# A nanobody against a plant 14-3-3 domain-containing protein

## The starting design and its site

The starting design was a 117-residue nanobody (VHH), modelled against a helical surface of a 14-3-3 domain-containing protein from flowering plants (Mesangiospermae). All structures and binding changes were computed, and none was measured in the laboratory.

Target sequence: MASSKERENFVYLAKLAEQAERYDEMVEAMKNVAKLDLELTVEERNLLSVGYKNVVGSRRASWRILSSIEQKEEAKGNEVHAKQIKEYRHKVESELSTICSDIMTVIDEHLIPSATAGESTVFYYKMRLLSLSCRVQVW

Starting design: QLQLVESGGGLVQAGGSLRLSCTASGSAEDLGWFRQGPGKEREFVAVIDTKYGLTYYVDSVKGRFTISRDNAKNTLYLQMNSLKSEDTAVYYCAAQLTEGGKLYNYWGKGTRVTVSS

The two are predicted to dock like this:
């Protein structure tokens, strides 16, 4: 059926994106697999998790860097630069919030409803909780 | 617009207990507690998701604080046991809710908790 071919195409794209270190595209591909509403294999769950950890990780790293620079400029009294950095930091916070909310939505609407094994359900609860814990950092 | 009203703050001796409440005017996706100590930035304390009841705590309060929810009363609780002087802070109820595809943050006015030695 078309969904089986579509699934294979998305999984292959996610693997290519991983090798190319294009993690935003990796996550998008695996979200498309999840939206097919079929129980993910262990491999597919791991691909989703790896992609997600990378996209969140890069934004958290950016956030820490911008926060550090902002603190230094505030200490120097450089109001104009501090404001520019704050605005840029807020953009990164918005990206983090969106990424975490998108994954939590996919988990709630597609992954948990499609899970039949207890191991799959535990995996998704853990993934959801990790996403929530990251989002609260920028709440 | 979602409104959050905290209550239950006060003065308590170290080692004591206190229970905070937060009444919400409507539903939210995630509910939590944050706190701001003297001269400190606001920090995360605990969160509960409303769909599955999953909870997450900052390490410094694990085993001492319990977040819970009464769905019928639309009320969030924070049970604080074995209180320490470093728990002294203004405690804020917080909520996140998606409206029109956008995630919104809502905050209460805060309730003061003072832990005396």
């Amino acid at each position: 059926m078309a969904s089986s071919k579509e699934r294979e195409n998305f999984v292959y794209l996610a693997k290519l994106a991983e090798q190319a270190e294009r993690y935003d595209e990796m996550v998008e591909a695996m979200k498309n697999v999840a939206k097919l509403d079929l129980e993910l294999t262990v491999e597919e769950r791991n691909l989703l998790s790896v992609g997600y950890k990378n996209v969140v990780g890069s934004r958290r790293a950016s956030w820490r860097i911008l926060s550090s620079i902002e603190q230094k400029e505030e200490a120097k009294g450089n109001e104009v630069h501090a404001k520019q950095i704050k605005e840029y930091r807020h953009k990164v916070e918005s990206e983090l919030s969106t990424i975490c909310s998108d994954i939590m939505t996919v988990i709630d609407e597609h992954l948990i409803p499609s899970a039949t094994a207890g191991e799959s359900t535990v995996f998704y609860y853990k993934m959801r909780l990790l996403s929530l814990s990251c989002r609260v950092q920028v709440w | 617009q979602l409104q959050l009203v905290e209550s239950g703050g006060g003065l308590v001796q170290a080692g004591g207990s206190l229970r905070l409440s937060c009444t919400a005017s409507g539903s939210a996706e995630d509910l939590g507690w944050f706190r701001q100590g003297p001269g400190k930035e606001r920090e995360f304390v605990a969160v509960i998701d409303t769909k599955y009841g999953l909870t997450y705590y900052v390490d410094s309060v694990k085993g001492r604080f319990t977040i819970s929810r009464d769905n019928a009363k639309n009320t969030l609780y924070l049970q604080m046991n074995s209180l320490k002087s470093e728990d002294t802070a203004v405690y804020y109820c917080a909520a996140q809710l998606t409206e029109g595809g956008k995630l919104y943050n809502y905050w209460g006015k805060g309730t003061r908790v003072t832990v005396s030695s």

Numbering ran sequentially along each chain, not by an antibody scheme. Binder Phe34, Val47, Ala94, Gln96, Asn105 and Trp107 surrounded the target's terminal Trp139, while binder Phe44 and Val47 lay against target Val136. Salt bridges joined binder Asp30 to target Arg135 and binder Asp49 to target Arg128. Binder Tyr52, Leu54 and Tyr56 extended the interface along the helices. Each mutant was built on, and compared with, the best design so far, called the incumbent.

## The CDR3 loop

The swap p.Thr98Tyr replaced a binder threonine that had no consistent contact with the target. Predicted binding versus the starting design was stronger, and the mutant became the incumbent. Tyr98 rested against target Ser101, suggesting that its ring spanned a gap that threonine could not.

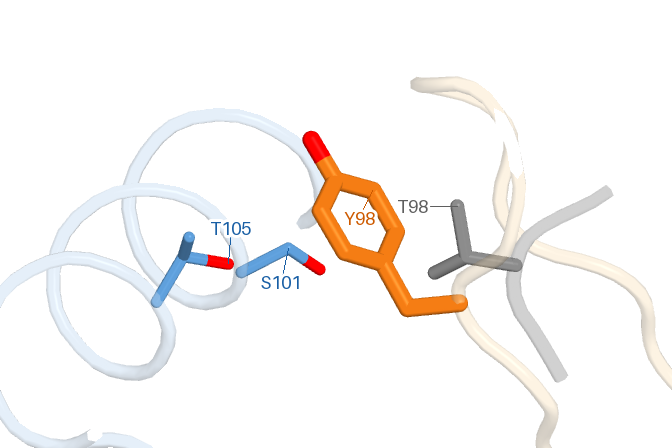
The p.Thr98Tyr swap, with the old side chain in gray, the new one in orange, and target Ser101 and Thr105 in blue. The close-ups each come from a single predicted structure, whose polar contacts are dashed; only those that persist from model to model count as bonds in the text.

In p.Asn105Arg, the original asparagine lay against target Trp139 and hydrogen-bonded to it. Carrying this swap, the binder was predicted to bind better than the incumbent, and arginine was kept. It stayed against the tryptophan without the hydrogen bond, and binder Gln96 lost its hydrogen bond to target Arg135. These contacts did not explain the gain.

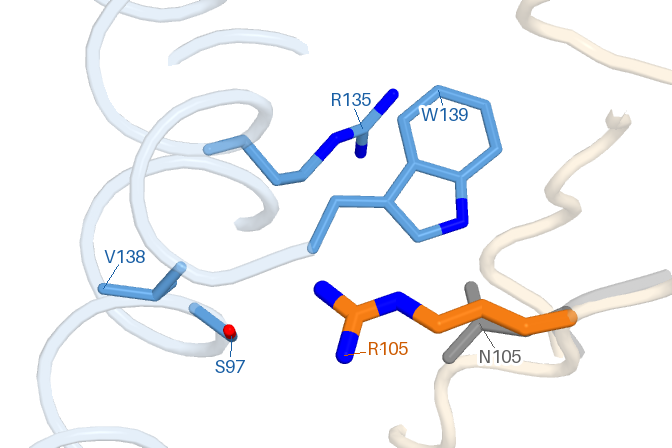
The p.Asn105Arg swap beside target Ser97, Arg135, Val138 and Trp139.

Next, p.Arg105Leu exchanged that arginine on target Trp139 for a nonpolar residue. Modelling suggested that this might render the binder far less potent at binding than the incumbent, so Arg105 stayed. Leucine still touched the tryptophan, and binder Leu54 gained contact with target Leu129. Packing did not account for the drop, which may have reflected the loss of arginine's charge or reach.

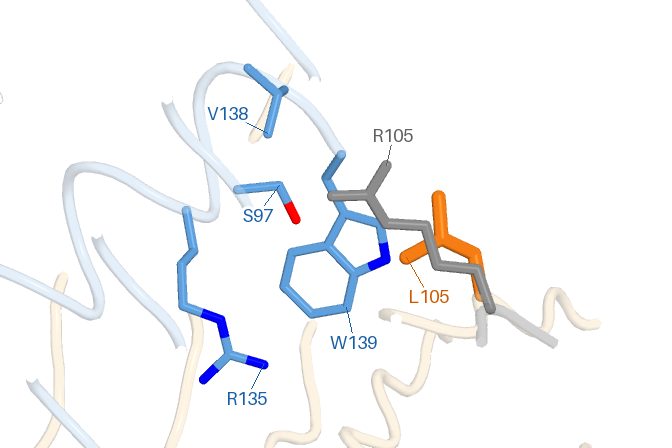
The p.Arg105Leu swap beside target Ser97, Arg135, Val138 and Trp139.

## The flanks of the interface

The swap p.Leu54Asn put an amide where leucine had leaned on target Tyr125. Predicted binding versus the incumbent was about equivalent, and leucine was retained. Asn54 only grazed target Arg128 and Leu129, and binder Tyr52 lost its hydrogen bond to target Asp108. Neither that bond nor the leucine's contact appeared essential.

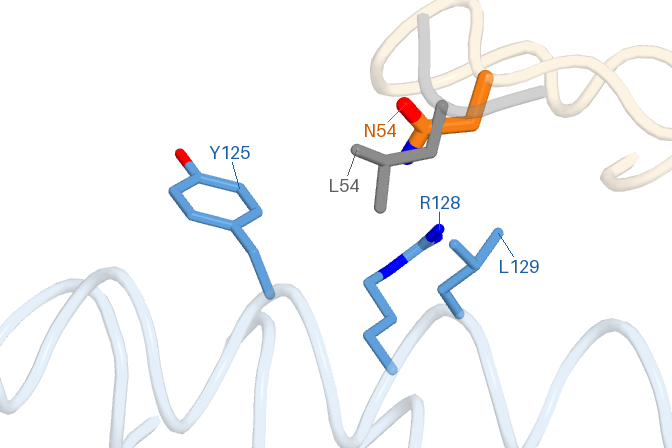
The p.Leu54Asn swap with target Tyr125, Arg128 and Leu129.

With p.Arg105Pro, proline replaced the arginine lying on target Trp139. Carrying it, the binder was expected to bind worse than the incumbent, and the swap was dropped. Proline scarcely reached the tryptophan, although binder Val47 gained contact there. Binder Glu29 lost a salt bridge to target Arg135, and binder Tyr98 parted from target Ser101 and Asp102. Proline's constrained backbone may have reshaped the loop.

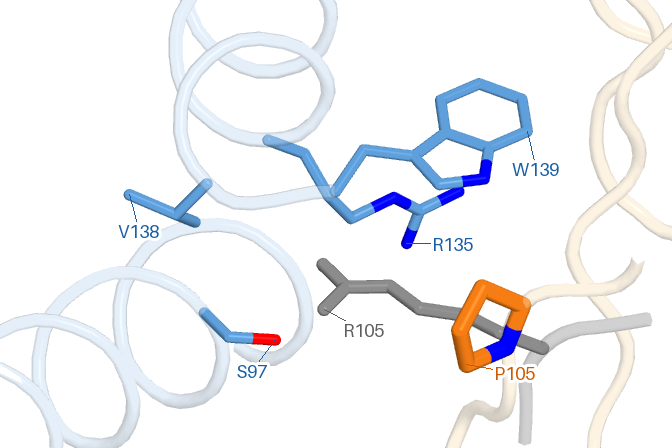
The p.Arg105Pro swap with target Ser97, Arg135, Val138 and Trp139.

The mutant p.Tyr98Asn shortened a side chain that touched target Ser101 and hydrogen-bonded to target Asp102. The swap was predicted to render the binder less potent at binding than the incumbent, which stood. Asn98 found no lasting partner, though binder Tyr56 gained contact with target Leu129. Like threonine, asparagine was probably too short to reach the helix.

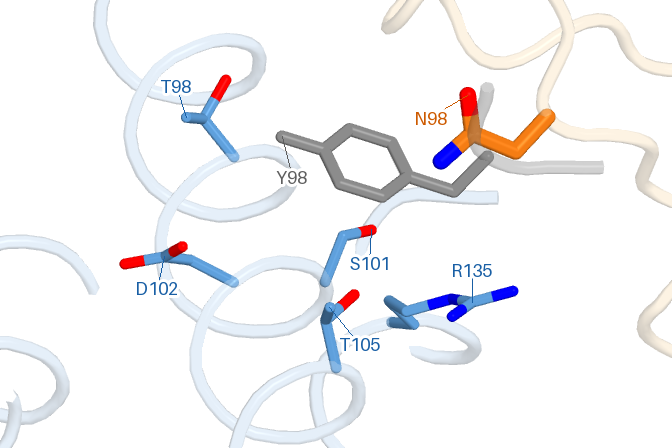
The p.Tyr98Asn swap near target Thr98, Ser101, Asp102, Thr105 and Arg135.

## CDR2 and target Arg128

The swap p.Tyr52Asp removed a tyrosine that contacted target Asp108, Ile112, Tyr125 and Arg128 and hydrogen-bonded to the first of these. Computed binding versus the incumbent was weaker, and tyrosine stayed. Asp52 formed a salt bridge with target Arg128 but sat near the like charge of target Asp108. The binder shifted, rearranging contacts elsewhere. Repulsion and lost aromatic packing probably outweighed the new ion pair.

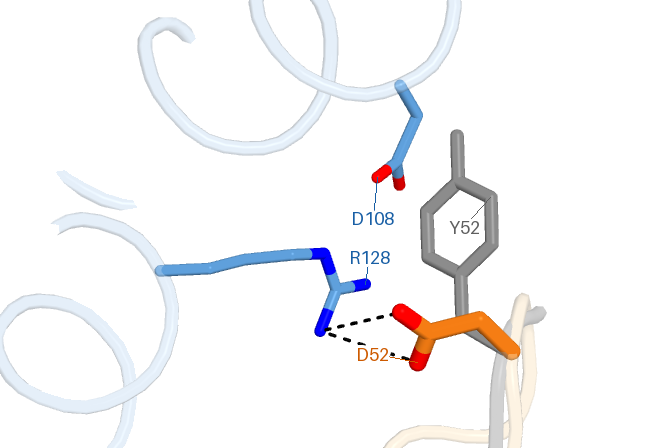
The p.Tyr52Asp swap near target Asp108 and Arg128, with the old binder laid onto the new pose.

In p.Asp49Asn, a neutral amide replaced the aspartate that lay against target Arg128 in a salt bridge. Carrying this swap, the binder was predicted to bind worse than the incumbent, so it was not kept. Asn49 touched target Leu132 instead, while binder Tyr52 and Tyr98 both lost contacts. The small amide seemingly offered too little in exchange for the salt bridge.

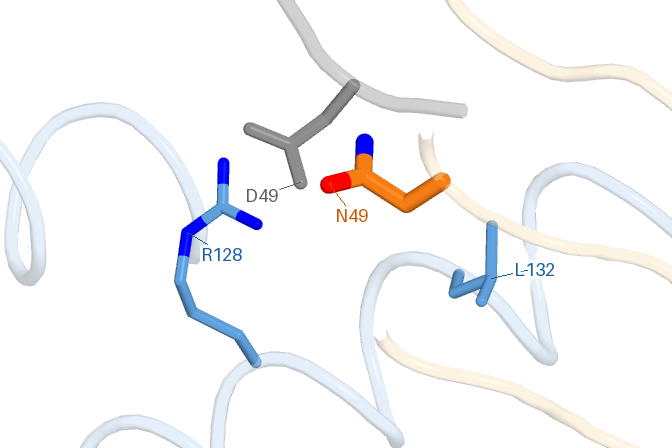
The p.Asp49Asn swap with target Arg128 and Leu132.

The double mutant p.Asp49Gln/p.Tyr56Asn altered the same aspartate along with a tyrosine resting on target Ser133. Modelling indicated that the pair might render the binder much less potent at binding than the incumbent, and both were discarded. The mutant could not be placed reliably on the target, so its contacts were unknown, and neither swap could be blamed alone.

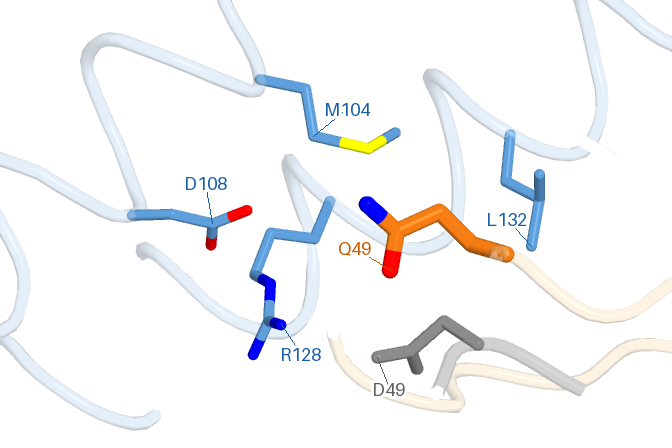
The p.Asp49Gln swap with target Met104, Asp108, Arg128 and Leu132.

## The pocket around target Trp139

The swap p.Ala94Val enlarged an alanine in direct contact with target Trp139. Predicted binding versus the incumbent was far weaker, and alanine was retained. No dependable binding arrangement emerged. The branched valine may have occupied space that the target's indole ring needed.

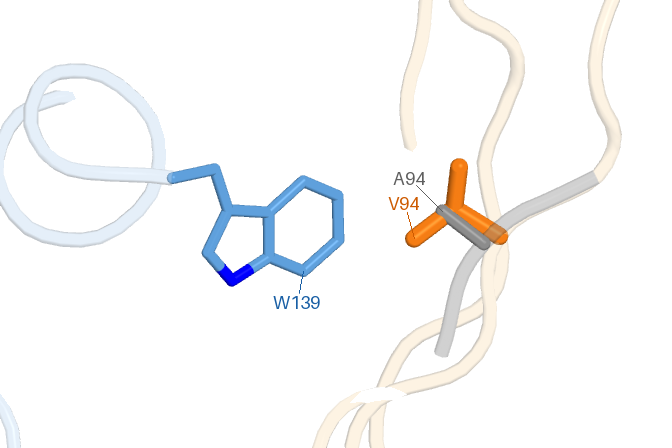
The p.Ala94Val swap beside target Trp139.

In p.Asp30Leu/p.Leu31Met, the outgoing aspartate formed a salt bridge with target Arg135 and touched target Trp139, while the outgoing leucine had no regular target contact. Carrying both swaps, the binder was predicted to bind better than the incumbent and replaced it. Leu30 nestled against target Leu132, Arg135 and Trp139, whereas Met31 found no steady partner. Binder Gln96 regained its hydrogen bond to target Arg135, but binder Tyr52 left target Asp108. Broader nonpolar packing was a plausible cause, although the swaps were not tested separately.

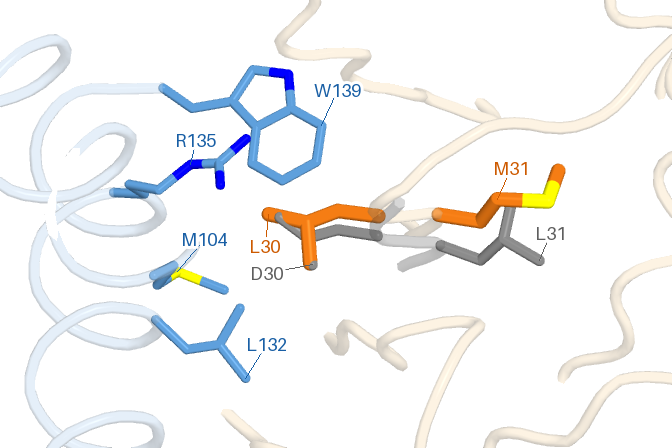
The p.Asp30Leu/p.Leu31Met swaps with target Met104, Leu132, Arg135 and Trp139.

The mutant p.Ala94Asp introduced a charge where alanine met target Trp139. This was expected to render the binder far less potent at binding than the incumbent, and it was rejected. Asp94 made no stable target contact, and binder Leu30 and Phe34 came away from the tryptophan, though binder Leu103 now touched it. A larger, charged group probably disrupted this mostly nonpolar pocket.

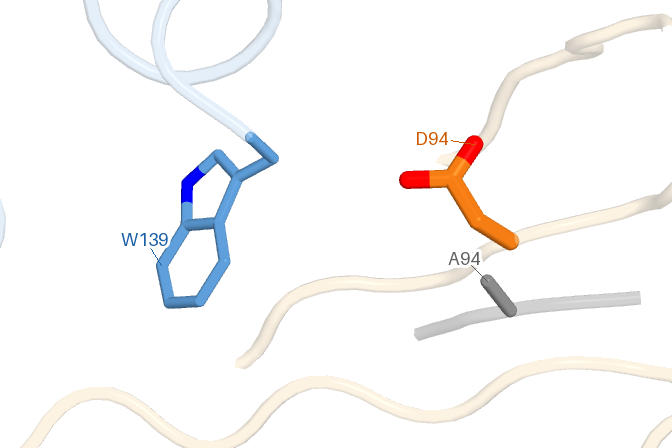
The p.Ala94Asp swap beside target Trp139.

## CDR2 and the target helices

The swap p.Asp49Trp placed a large aromatic group where aspartate paired with target Arg128. Modelled binding versus the incumbent was stronger, and the swap was carried forward. The binder shifted, with Trp49 contacting target Cys100, Ser101 and Met104 on one helix and Ser131, Leu132 and Arg135 on its neighbor. Binder Tyr52 moved from target Ile112, Tyr125 and Arg128 to Met104 and Asp108, and binder Glu29 hydrogen-bonded to target Ser101. Unlike asparagine, tryptophan apparently buried enough surface to more than repay the lost salt bridge.

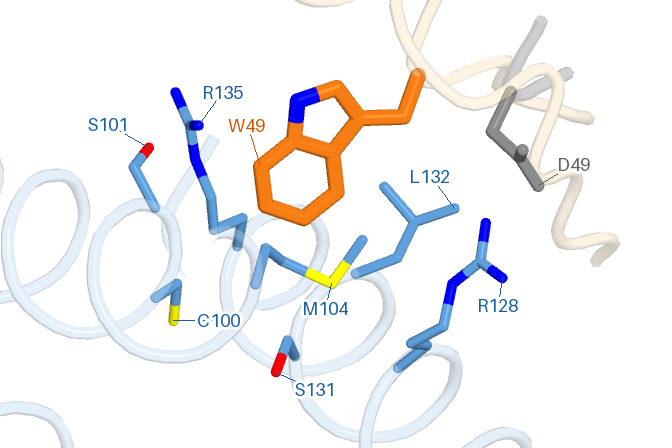
The p.Asp49Trp swap among target Cys100, Ser101, Met104, Arg128, Ser131, Leu132 and Arg135.

In this new setting, p.Tyr52Asp removed the ring from target Met104 and Asp108. Carrying it, the binder was predicted to bind far worse than the incumbent, so Tyr52 remained. Aspartate again paired with target Arg128 while lying close to target Asp108, and binder Trp49 lost touch with target Cys100, Ser101 and Ser131. Repulsion and the missing ring may have partly unseated that tryptophan.

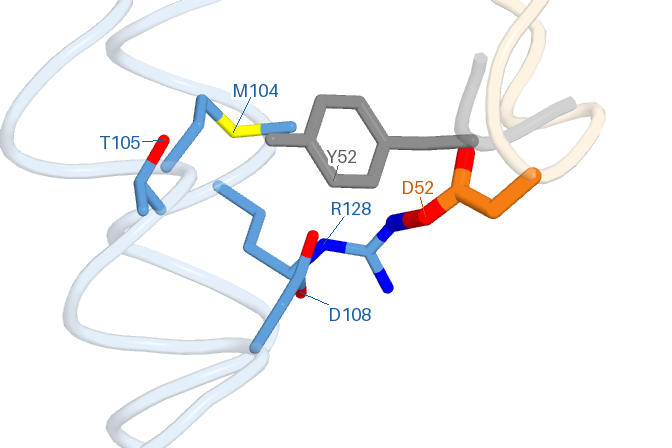
The p.Tyr52Asp swap with target Met104, Thr105, Asp108 and Arg128.

The mutant p.Thr55Arg changed a threonine that only brushed target Leu129 and Leu132. Computation suggested that it might leave the binder about as potent at binding as the incumbent, and it was not adopted. Arginine brushed the same residues, so this side chain probably contributed little.

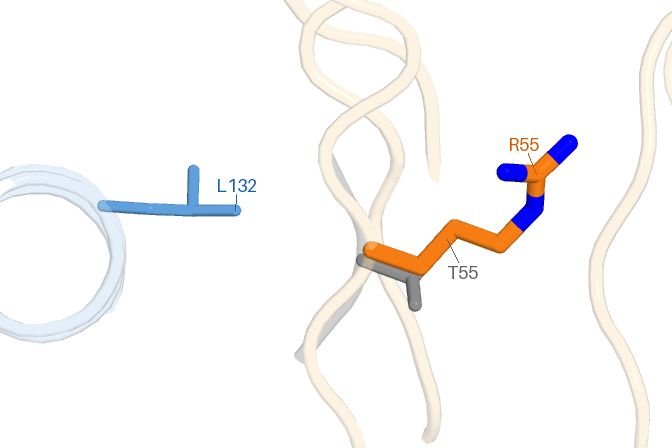
The p.Thr55Arg swap near target Leu132.

## CDR3 and its base

The swap p.Leu103Ile altered a leucine in marginal contact with target Glu93, Ser94, Ser97 and Arg135. Predicted binding versus the incumbent was roughly equivalent, and leucine stayed. Isoleucine settled against target Glu93 and Ser97, and binder Tyr98 and Gly101 gained hydrogen bonds to target Ser94. Binder Trp49 lost contact with target Arg135, perhaps offsetting those gains.

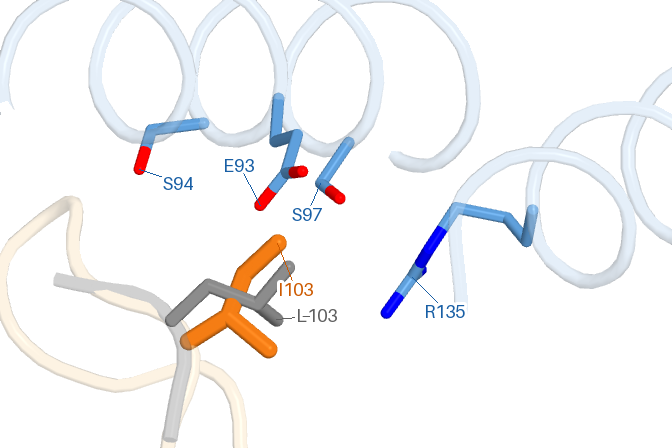
The p.Leu103Ile swap with target Glu93, Ser94, Ser97 and Arg135.

In p.Tyr98Gln/p.Gly101Tyr, the old tyrosine touched target Ser94 and hydrogen-bonded to target Thr98, while the glycine skimmed target Ser94. Carrying both swaps, the binder was expected to bind much like the incumbent, which was retained. Gln98 hydrogen-bonded to target Ser97, Thr98 and the Ser94 backbone, and the backbone of binder Tyr101 bonded to target Ser94. Polar contacts from a long side chain may have replaced ring packing, but the two swaps' effects could not be separated.

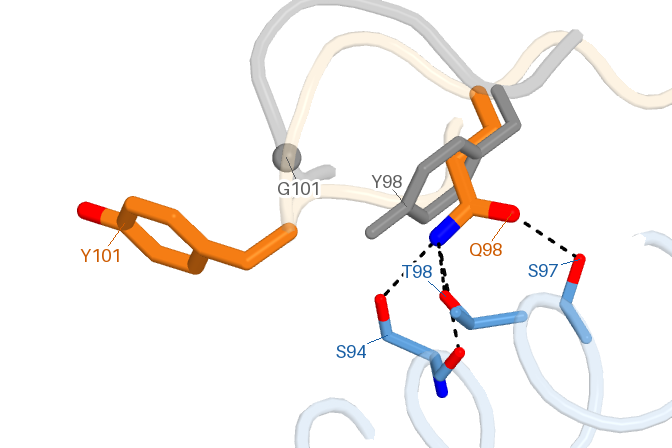
The p.Tyr98Gln/p.Gly101Tyr swaps with target Ser94, Ser97 and Thr98.

The swap p.Ala94Leu substituted a longer nonpolar residue for the alanine against target Trp139. It was predicted to render the binder much less potent at binding than the incumbent, and was dropped. The complex could not be modelled with confidence. Taken with valine and aspartate, this suggested that the pocket lacked room for larger side chains, whatever their polarity.

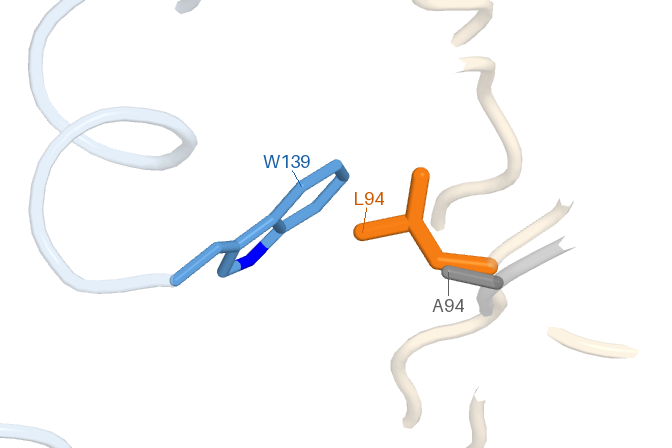
The p.Ala94Leu swap beside target Trp139.

## The whole interface

The best design carried p.Asp30Leu/p.Leu31Met/p.Asp49Trp/p.Thr98Tyr/p.Asn105Arg. It was predicted to bind far better than the starting design, with a confidently modelled interface.

Final design: QLQLVESGGGLVQAGGSLRLSCTASGSAELMGWFRQGPGKEREFVAVIWTKYGLTYYVDSVKGRFTISRDNAKNTLYLQMNSLKSEDTAVYYCAAQLYEGGKLYRYWGKGTRVTVSS

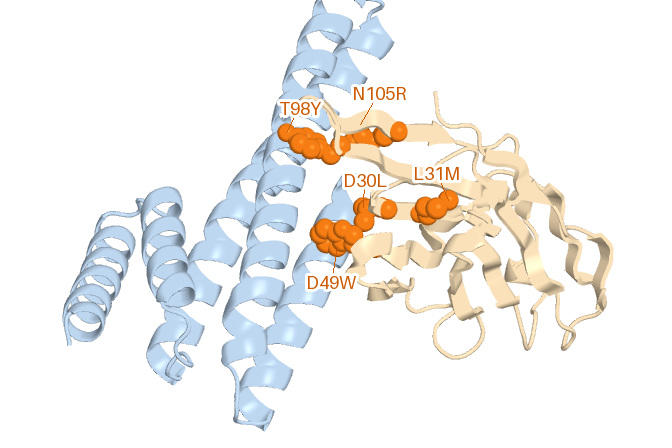
The final complex, with the target in pale blue, the binder in pale orange, and side chains that differ from the start as orange spheres.

The predictions favored a binder that enclosed target Trp139 with Leu30, Phe34, Val47, Gln96, Arg105 and Trp107, while keeping a small alanine at position 94. They also favored a large aromatic residue at binder position 49, lodged between the helices bearing target Met104 and Leu132, with binder Tyr52 alongside. Binder Phe44, Val47, Leu54 and Tyr56 together covered target Leu129, Leu132 and Val136.

At the rim, the models preferred a long side chain capable of hydrogen bonding at binder position 98, and arginine at position 105, which in the final design formed a salt bridge with target Glu93. Binder Glu29 and Gln96 supplied polar partners for target Arg135, and the swaps tried at binder positions 54, 55 and 103 made little difference.

The predictions disfavored enlarging binder Ala94, placing aspartate at binder position 52 near target Asp108, shortening binder Tyr98 to asparagine, replacing binder Arg105 with leucine or proline, and giving up the salt bridge at binder position 49 without extensive packing in return.